# Nanobody substitutions against a bacterial methyltransferase-family protein

The target is a bacterial methylated-DNA-[protein]-cysteine S-methyltransferase DNA binding domain-containing protein.

Target sequence: MIGPNFYERVYDFVRQVPRGQVVTYGQVAACLGAPRSSRAVGYALRALTADNDVPWHRVVNHRGQISPRYPAESPMLQRLLLEDEGVRFDTQSRIDLSVYRWHPEEAGM

Starting nanobody, numbered sequentially along the chain: QLQLVESGGGLVQAGGSMRLSCAASRNVVLDIVGWHRQAPGKQRELVAKIVDLRTYYADSVKGRFTISRDNTKNTVYLQMNSLKVEDTAVYYCAAIGRYTYRMYWGQGTQVTVSS

Folding the sequences together gives this model.
Amino acid sequence: MIGPNFYERVYDFVRQVPRGQVVTYGQVAACLGAPRSSRAVGYALRALTADNDVPWHRVVNHRGQISPRYPAESPMLQRLLLEDEGVRFDTQSRIDLSVYRWHPEEAGM
Amino acid sequence: QLQLVESGGGLVQAGGSMRLSCAASRNVVLDIVGWHRQAPGKQRELVAKIVDLRTYYADSVKGRFTISRDNTKNTVYLQMNSLKVEDTAVYYCAAIGRYTYRMYWGQGTQVTVSS
């Protein structure tokens, strides 16, 4: 069961993702103690209002792809933000997670 | 909170030149600014952008189009030379807030290149 303040915990975690690195929805869910709740991570990020400080664009799916999210996300905007941060996409519009995925759990996550 | 207004579009013969202007309602020095276009039946595509001191161009326009910015006038320009019929599209000015994580669009201006 997702506990109270789950959305706020998603936002706090995603704020920690460094510029030029990404995490997956499943990674966020697992790090918050709710490994089966990757869809709820997506809903939390879609609930962000304008002029937020949460780098939602640094969250991608497990294949290193920008996920088309409901409400319809702007895949163009997410890609442009990531490219501005030095993230490269291959010819299949995938990010190499072995290069760009952030590993906060080096201290035991 | 950021308004962008394009001007300068219209009808031009192939081989001709045209300059588009985009007036911003505030300073956009910290934003990524650029031009996109959408031809009939096609997806909107990036044409050119400015990131800090660097410019980037789509391969289809490289060498023919030049993006520039006058920060004292809060204005972004697209100089289009050697125009082709394939350049016919609605051209949109755009800005990306690097710290708001939002994209701002103008209303678009039609460019029609006749043979």

All structures and binding effects here are computed rather than measured.

## L30→D

Problem: The binder's L30, in CDR1, makes no lasting contact with the target. Is predicted binding preserved, improved, or reduced following L30→D?

Solution: Improved, so this mutant becomes the template, the best design so far and the base for further substitutions. D30 makes no lasting contact either, so the contacts do not explain the gain.

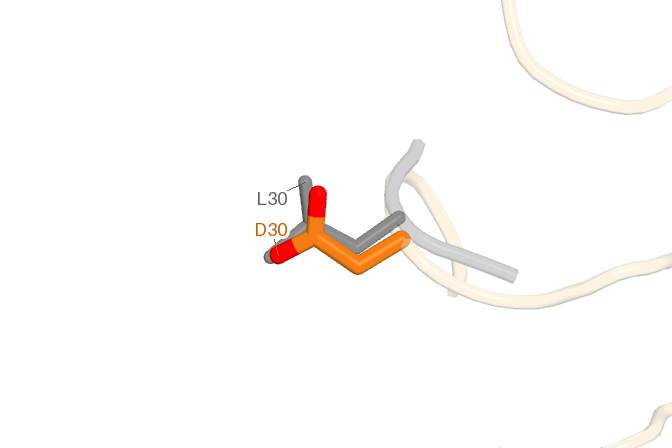
L30→D, with the old side chain gray and the new one orange; target residues, blue when shown, are too distant to appear. Dashes in these pictures mark polar contacts in a single prediction; the discussion ignores those that don't recur across predictions.

## I32→N

Problem: I32, in CDR1, rests against the target's D84. Does I32→N leave predicted binding better or worse than the template's?

Solution: Worse, and the template keeps I32. The mutant cannot be placed reliably on the target. Polar asparagine may be a poor replacement for isoleucine's branched hydrocarbon surface, even beside an acidic residue.

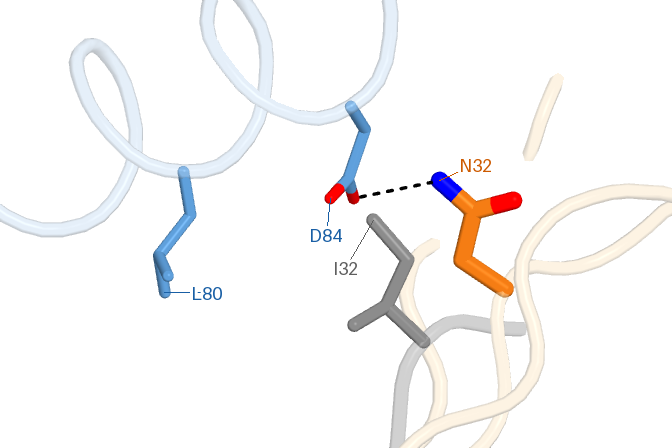
I32→N beside the target's L80 and D84.

## R102→L

Problem: R102, in CDR3, lies against the target's A50. Explain what R102→L is expected to do to binding.

Solution: It impairs predicted binding, so R102 stays. No dependable bound arrangement emerges. Although leucine could in principle suit an alanine neighbour, arginine's reach or positive charge may matter beside this acidic target loop.

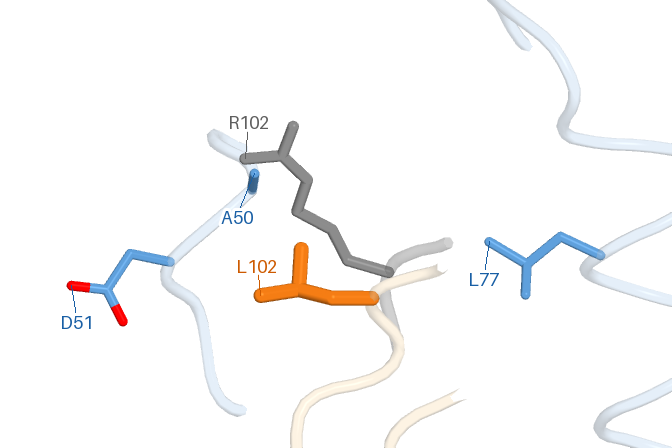
R102→L with the target's A50, D51 and L77.

## I32→V, R98→N and Y104→T

Problem: The binder's I32 touches target D84, while its R98 forms a salt bridge with D84 and sits near the target's like-charged R19. Binder Y104 has no stable contact. Do I32→V, R98→N and Y104→T together leave the target bound more firmly in the model?

Solution: No, far less firmly by prediction, and none is kept. The mutant's position on the target is uncertain. Removing the salt bridge is a plausible cause, but the three effects cannot be separated here.

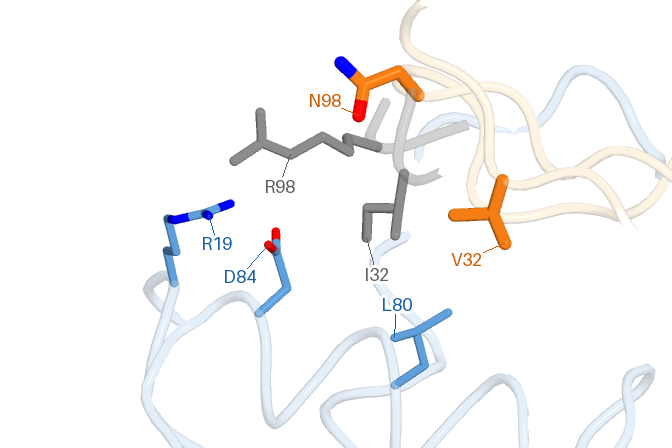
I32→V and R98→N near the target's R19, L80 and D84.

## Y99→R

Problem: Y99, in CDR3, only grazes the target's N52 and D53. How would binding shift if the binder took on Y99→R?

Solution: It is predicted to strengthen, and R99 joins D30 in the template. The arginine just brushes N52, while elsewhere the binder's K49 settles against target L80. A positive charge may suit the nearby acidic loop, although R99 forms no salt bridge.

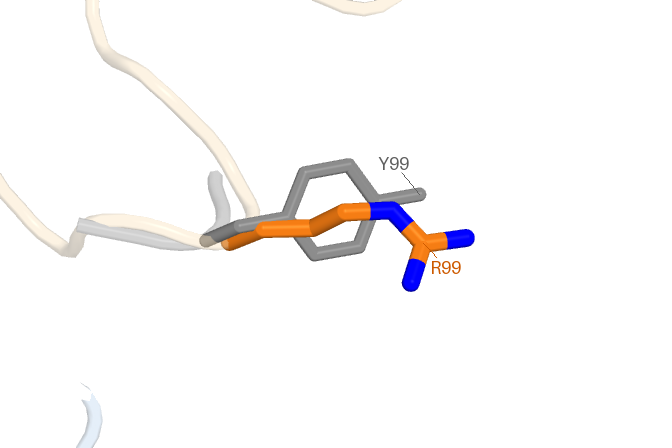
Y99→R, with no target residue near enough to be drawn.

## I96→F, G97→Y and Y101→L

Problem: In CDR3, I96 nestles against the target's helical L77, L80 and L81, and G97 lightly touches L81. The binder's Y101 lies along target D53, V54, P55, W56, H57 and L81. Is the mutant with I96→F, G97→Y and Y101→L predicted to bind less well than the template?

Solution: Yes, much less well, and it is set aside. No reliable complex is obtained. Two added rings may crowd the target helix while leucine gives up tyrosine's broad surface, but no single substitution can be blamed.

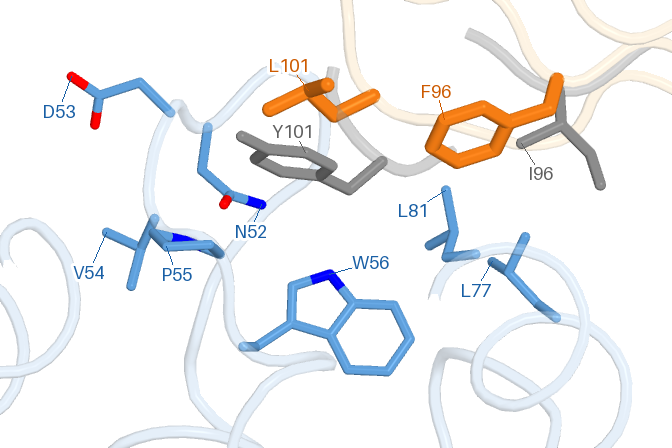
Y101→L and I96→F, overlaid on the template's pose, with the target's N52, D53, V54, P55, W56, L77 and L81.

## I32→P

Problem: The template's I32 still contacts target D84. Is predicted binding preserved, improved, or reduced following I32→P?

Solution: Greatly reduced, so I32 remains. The model finds no convincing placement. Proline restricts the backbone and lacks an amide hydrogen, so it may distort CDR1 as well as remove isoleucine's packing.

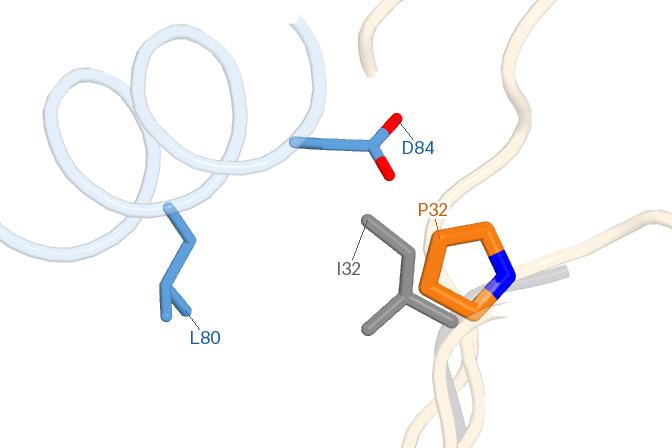
I32→P next to the target's L80 and D84.

## R98→V

Problem: R98, in CDR3, pairs with the target's D84 but lies near its positive R19. Does R98→V leave predicted binding better or worse than the template's?

Solution: Far worse, and the template is unchanged. The bound geometry is uncertain, but valine cannot form a salt bridge. Attraction to D84 probably outweighs any repulsion from R19.

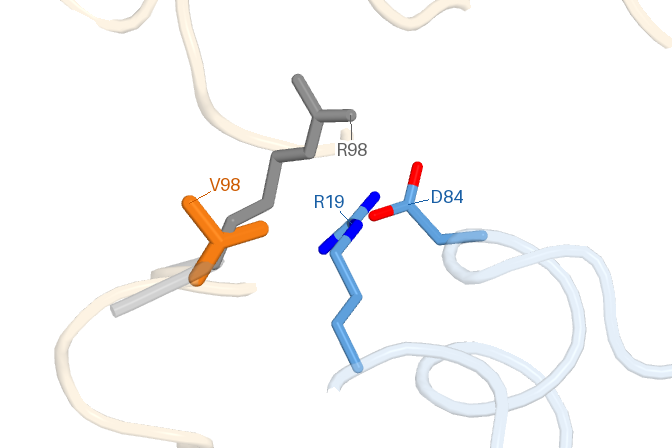
R98→V with the target's R19 and D84.

## M103→V

Problem: M103, in CDR3, presses against the target's L77. Explain what M103→V does to modelled binding.

Solution: It severely impairs modelled binding, so M103 stays. V103 touches the target's E73 and L77, but the binder's framework residue W105 loses its contact with target M76. A short, branched side chain may fit less well than flexible methionine, disturbing the neighbouring packing.

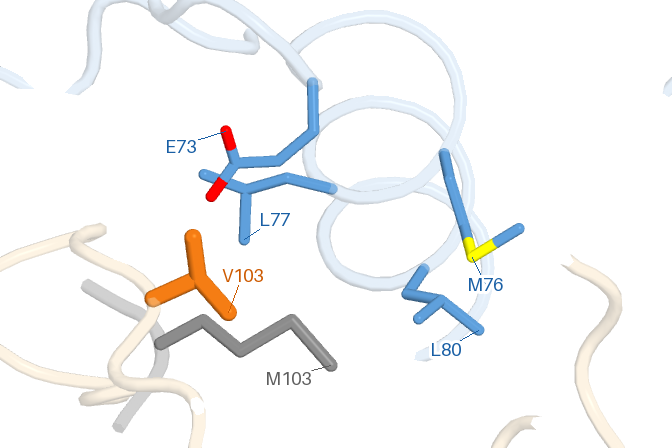
M103→V among the target's E73, M76, L77 and L80.

## K49→T

Problem: K49, in CDR2, leans on the target's L80. Is K49→T expected to leave the target bound more firmly than the template does?

Solution: No, the predicted hold is much weaker, and K49 is retained. T49 has no persistent contact with the target. Threonine is probably too short to reach the helix, and it lacks a charge to complement the acidic residues there.

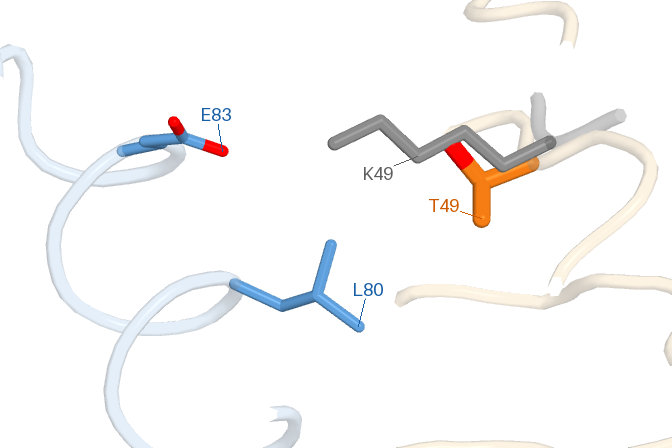
K49→T near the target's L80 and E83.

## I32→K

Problem: The binder's I32 sits against the target's negatively charged D84. How would binding shift if the binder took on I32→K?

Solution: It is predicted to weaken sharply, so I32 stays. No trustworthy complex appears, despite the chance of a charge pair. With asparagine and proline also unfavourable, this position seems to depend on isoleucine's shape and nonpolar character.

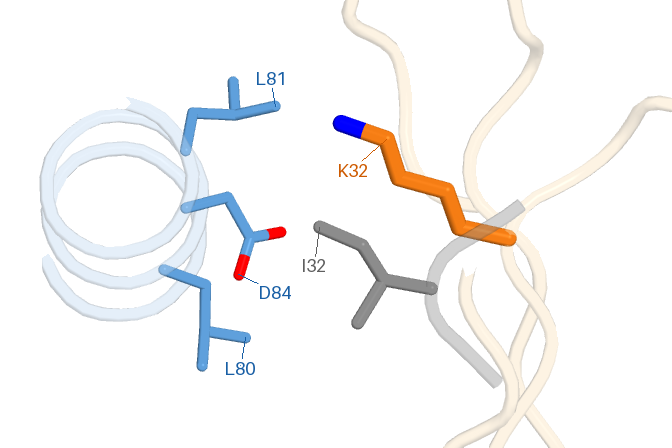
I32→K with the target's L80, L81 and D84.

## T100→G

Problem: T100, in CDR3, makes only glancing contact with target N52. Is the T100→G mutant predicted to bind less well than the template?

Solution: Yes, less well, and T100 is kept. G100 skims the target's A50 and N52, a small difference that hardly explains the loss. Glycine's flexibility may make CDR3 harder to hold in its bound shape.

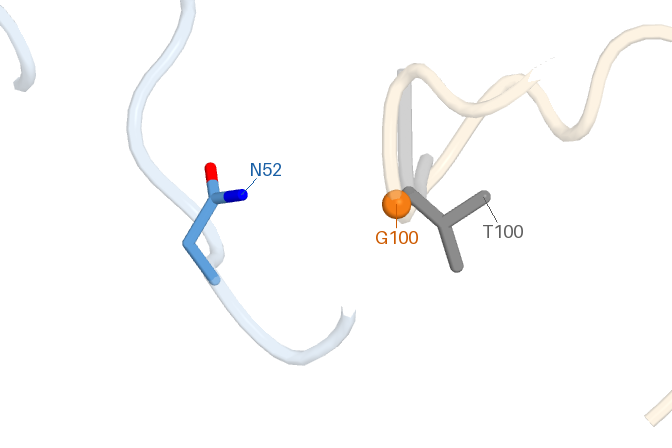
T100→G beside the target's N52.

## L53→E, Y56→D and G97→D

Problem: The binder's L53 and Y56, in CDR2, have no lasting target contact, and its G97 just grazes target L81. Is predicted binding preserved, improved, or reduced following L53→E, Y56→D and G97→D?

Solution: Improved, and all three enter the template. None of the new acidic side chains touches the target consistently, and binder K49 no longer rests on target L80. These contact changes do not account for the gain, which belongs to the set as a whole.

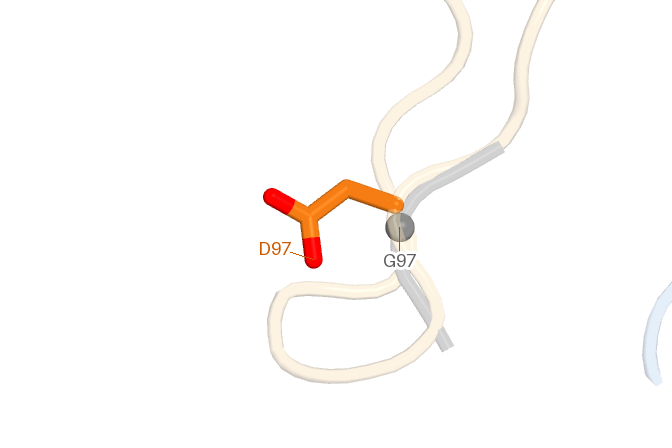
G97→D, with no target residue close enough to appear.

## R98→S

Problem: In this template, R98 still bridges to target D84, close to target R19. Does R98→S leave predicted binding better or worse?

Solution: Worse, so R98 remains. S98 makes no stable contact, and the binder's K49 loses a salt bridge with target E83. Binder I32 and K49 gain contacts with target L81 and L80, respectively, while binder R54 approaches the like-charged R19. The added packing apparently cannot make up for the lost charge pairs.

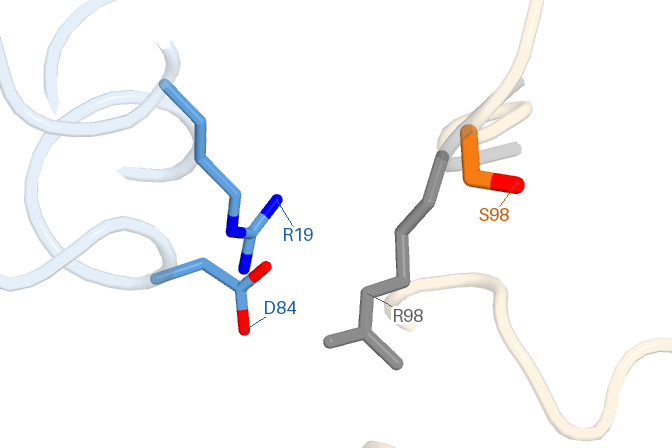
R98→S near the target's R19 and D84.

## I96→L

Problem: The binder's I96 fits against the target's L77, L80 and L81. Explain what I96→L is expected to do to binding.

Solution: It strongly impairs predicted binding, and I96 stays. L96 keeps L77 and L81 but loses L80. Elsewhere, binder K49 meets L80, and binder R102 gains a salt bridge with target D51. Since leucine and isoleucine are isomers, the position of the branch probably matters for fitting this hydrophobic patch.

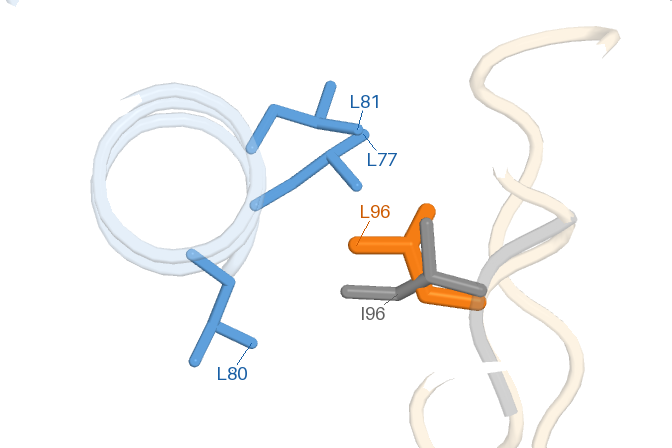
I96→L against the target's L77, L80 and L81.

## R98→Y

Problem: The binder's R98 forms an ion pair with target D84, near target R19. Is R98→Y expected to leave the target bound more firmly than the template does?

Solution: No, far less firmly in the model, and the mutant is dropped. Y98 finds no lasting partner on the target. A bulky ring seems unable to stand in for arginine's flexible, charged side chain.

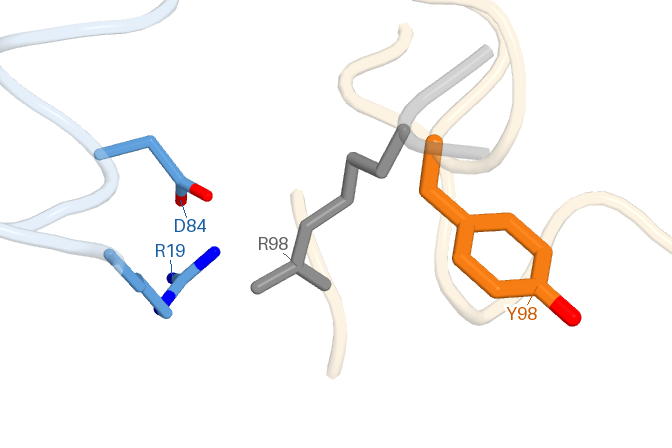
R98→Y beside the target's R19 and D84.

## Y101→N

Problem: Y101, in CDR3, now spans the target's loop residues V54, P55, W56 and H57 and its helical L81. How would binding shift if the binder took on Y101→N?

Solution: It would be expected to weaken, so Y101 stays. N101 touches only L81, and the binder's I96 loses its own contact with that residue. Tyrosine's ring probably supplies the breadth needed to cover loop and helix together.

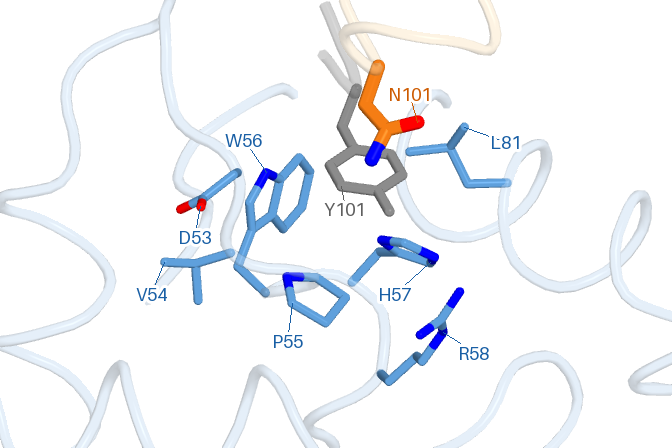
Y101→N with the target's D53, V54, P55, W56, H57, R58 and L81.

## R98→N

Problem: The template's R98 is paired with target D84 and close to target R19. Is the mutant with R98→N alone predicted to bind less well than the template?

Solution: Yes, less well, and R98 is retained. N98 merely brushes the target's L81 and D84, while binder I32 and K49 pick up target L81 and L80, respectively. Every replacement at position 98 removes the positive charge and fares worse, which points to the salt bridge. Small polar serine and asparagine seem less disruptive than valine or tyrosine.

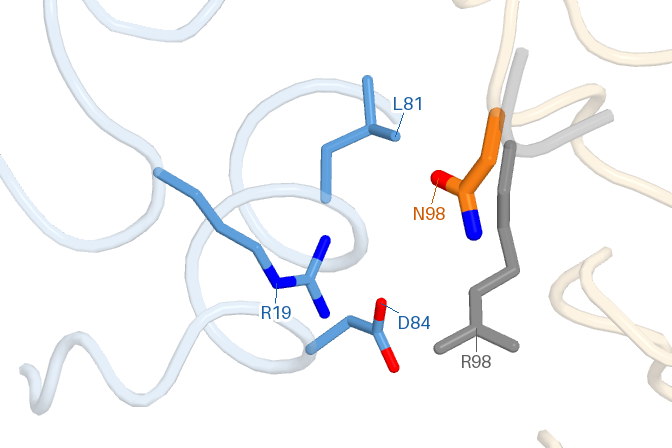
R98→N with the target's R19, L81 and D84.

## What the predictions favour

The best design of the series carries L30→D, L53→E, Y56→D, G97→D and Y99→R. It is predicted to bind far better than the starting nanobody, with moderate confidence in the modelled interface.

Final sequence: QLQLVESGGGLVQAGGSMRLSCAASRNVVDDIVGWHRQAPGKQRELVAKIVDERTDYADSVKGRFTISRDNTKNTVYLQMNSLKVEDTAVYYCAAIDRRTYRMYWGQGTQVTVSS

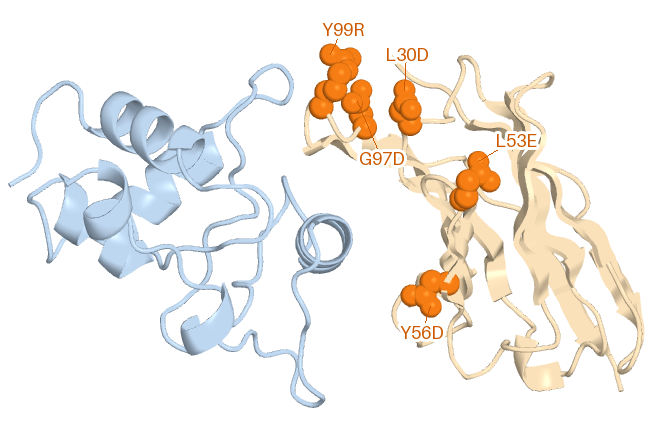
The final complex, with the target pale blue, the binder pale orange and the side chains that differ from the start as orange spheres.

The predictions favour closely fitted nonpolar side chains along the target's helix: binder I96 against L77, L80 and L81, and binder M103 against L77. The framework's H36 and W105 cover target M76, and a broad aromatic residue, binder Y101, links the helix to the target loop from V54 to H57.

The helix's acidic residues favour long, positive partners, with binder K49 pairing with target E83 and binder R98 with target D84. The binder also does best with I32 against D84, R102 against target A50, and threonine rather than glycine at position 100.

The predicted gains come from charged residues at positions with little or no direct contact, for reasons that remain uncertain. The changes to avoid are removing the positive charges at binder positions 49, 98 and 102, shrinking Y101 or M103, and putting a polar residue or proline at position 32. Even a substitution as conservative as I96→L carries a large predicted cost.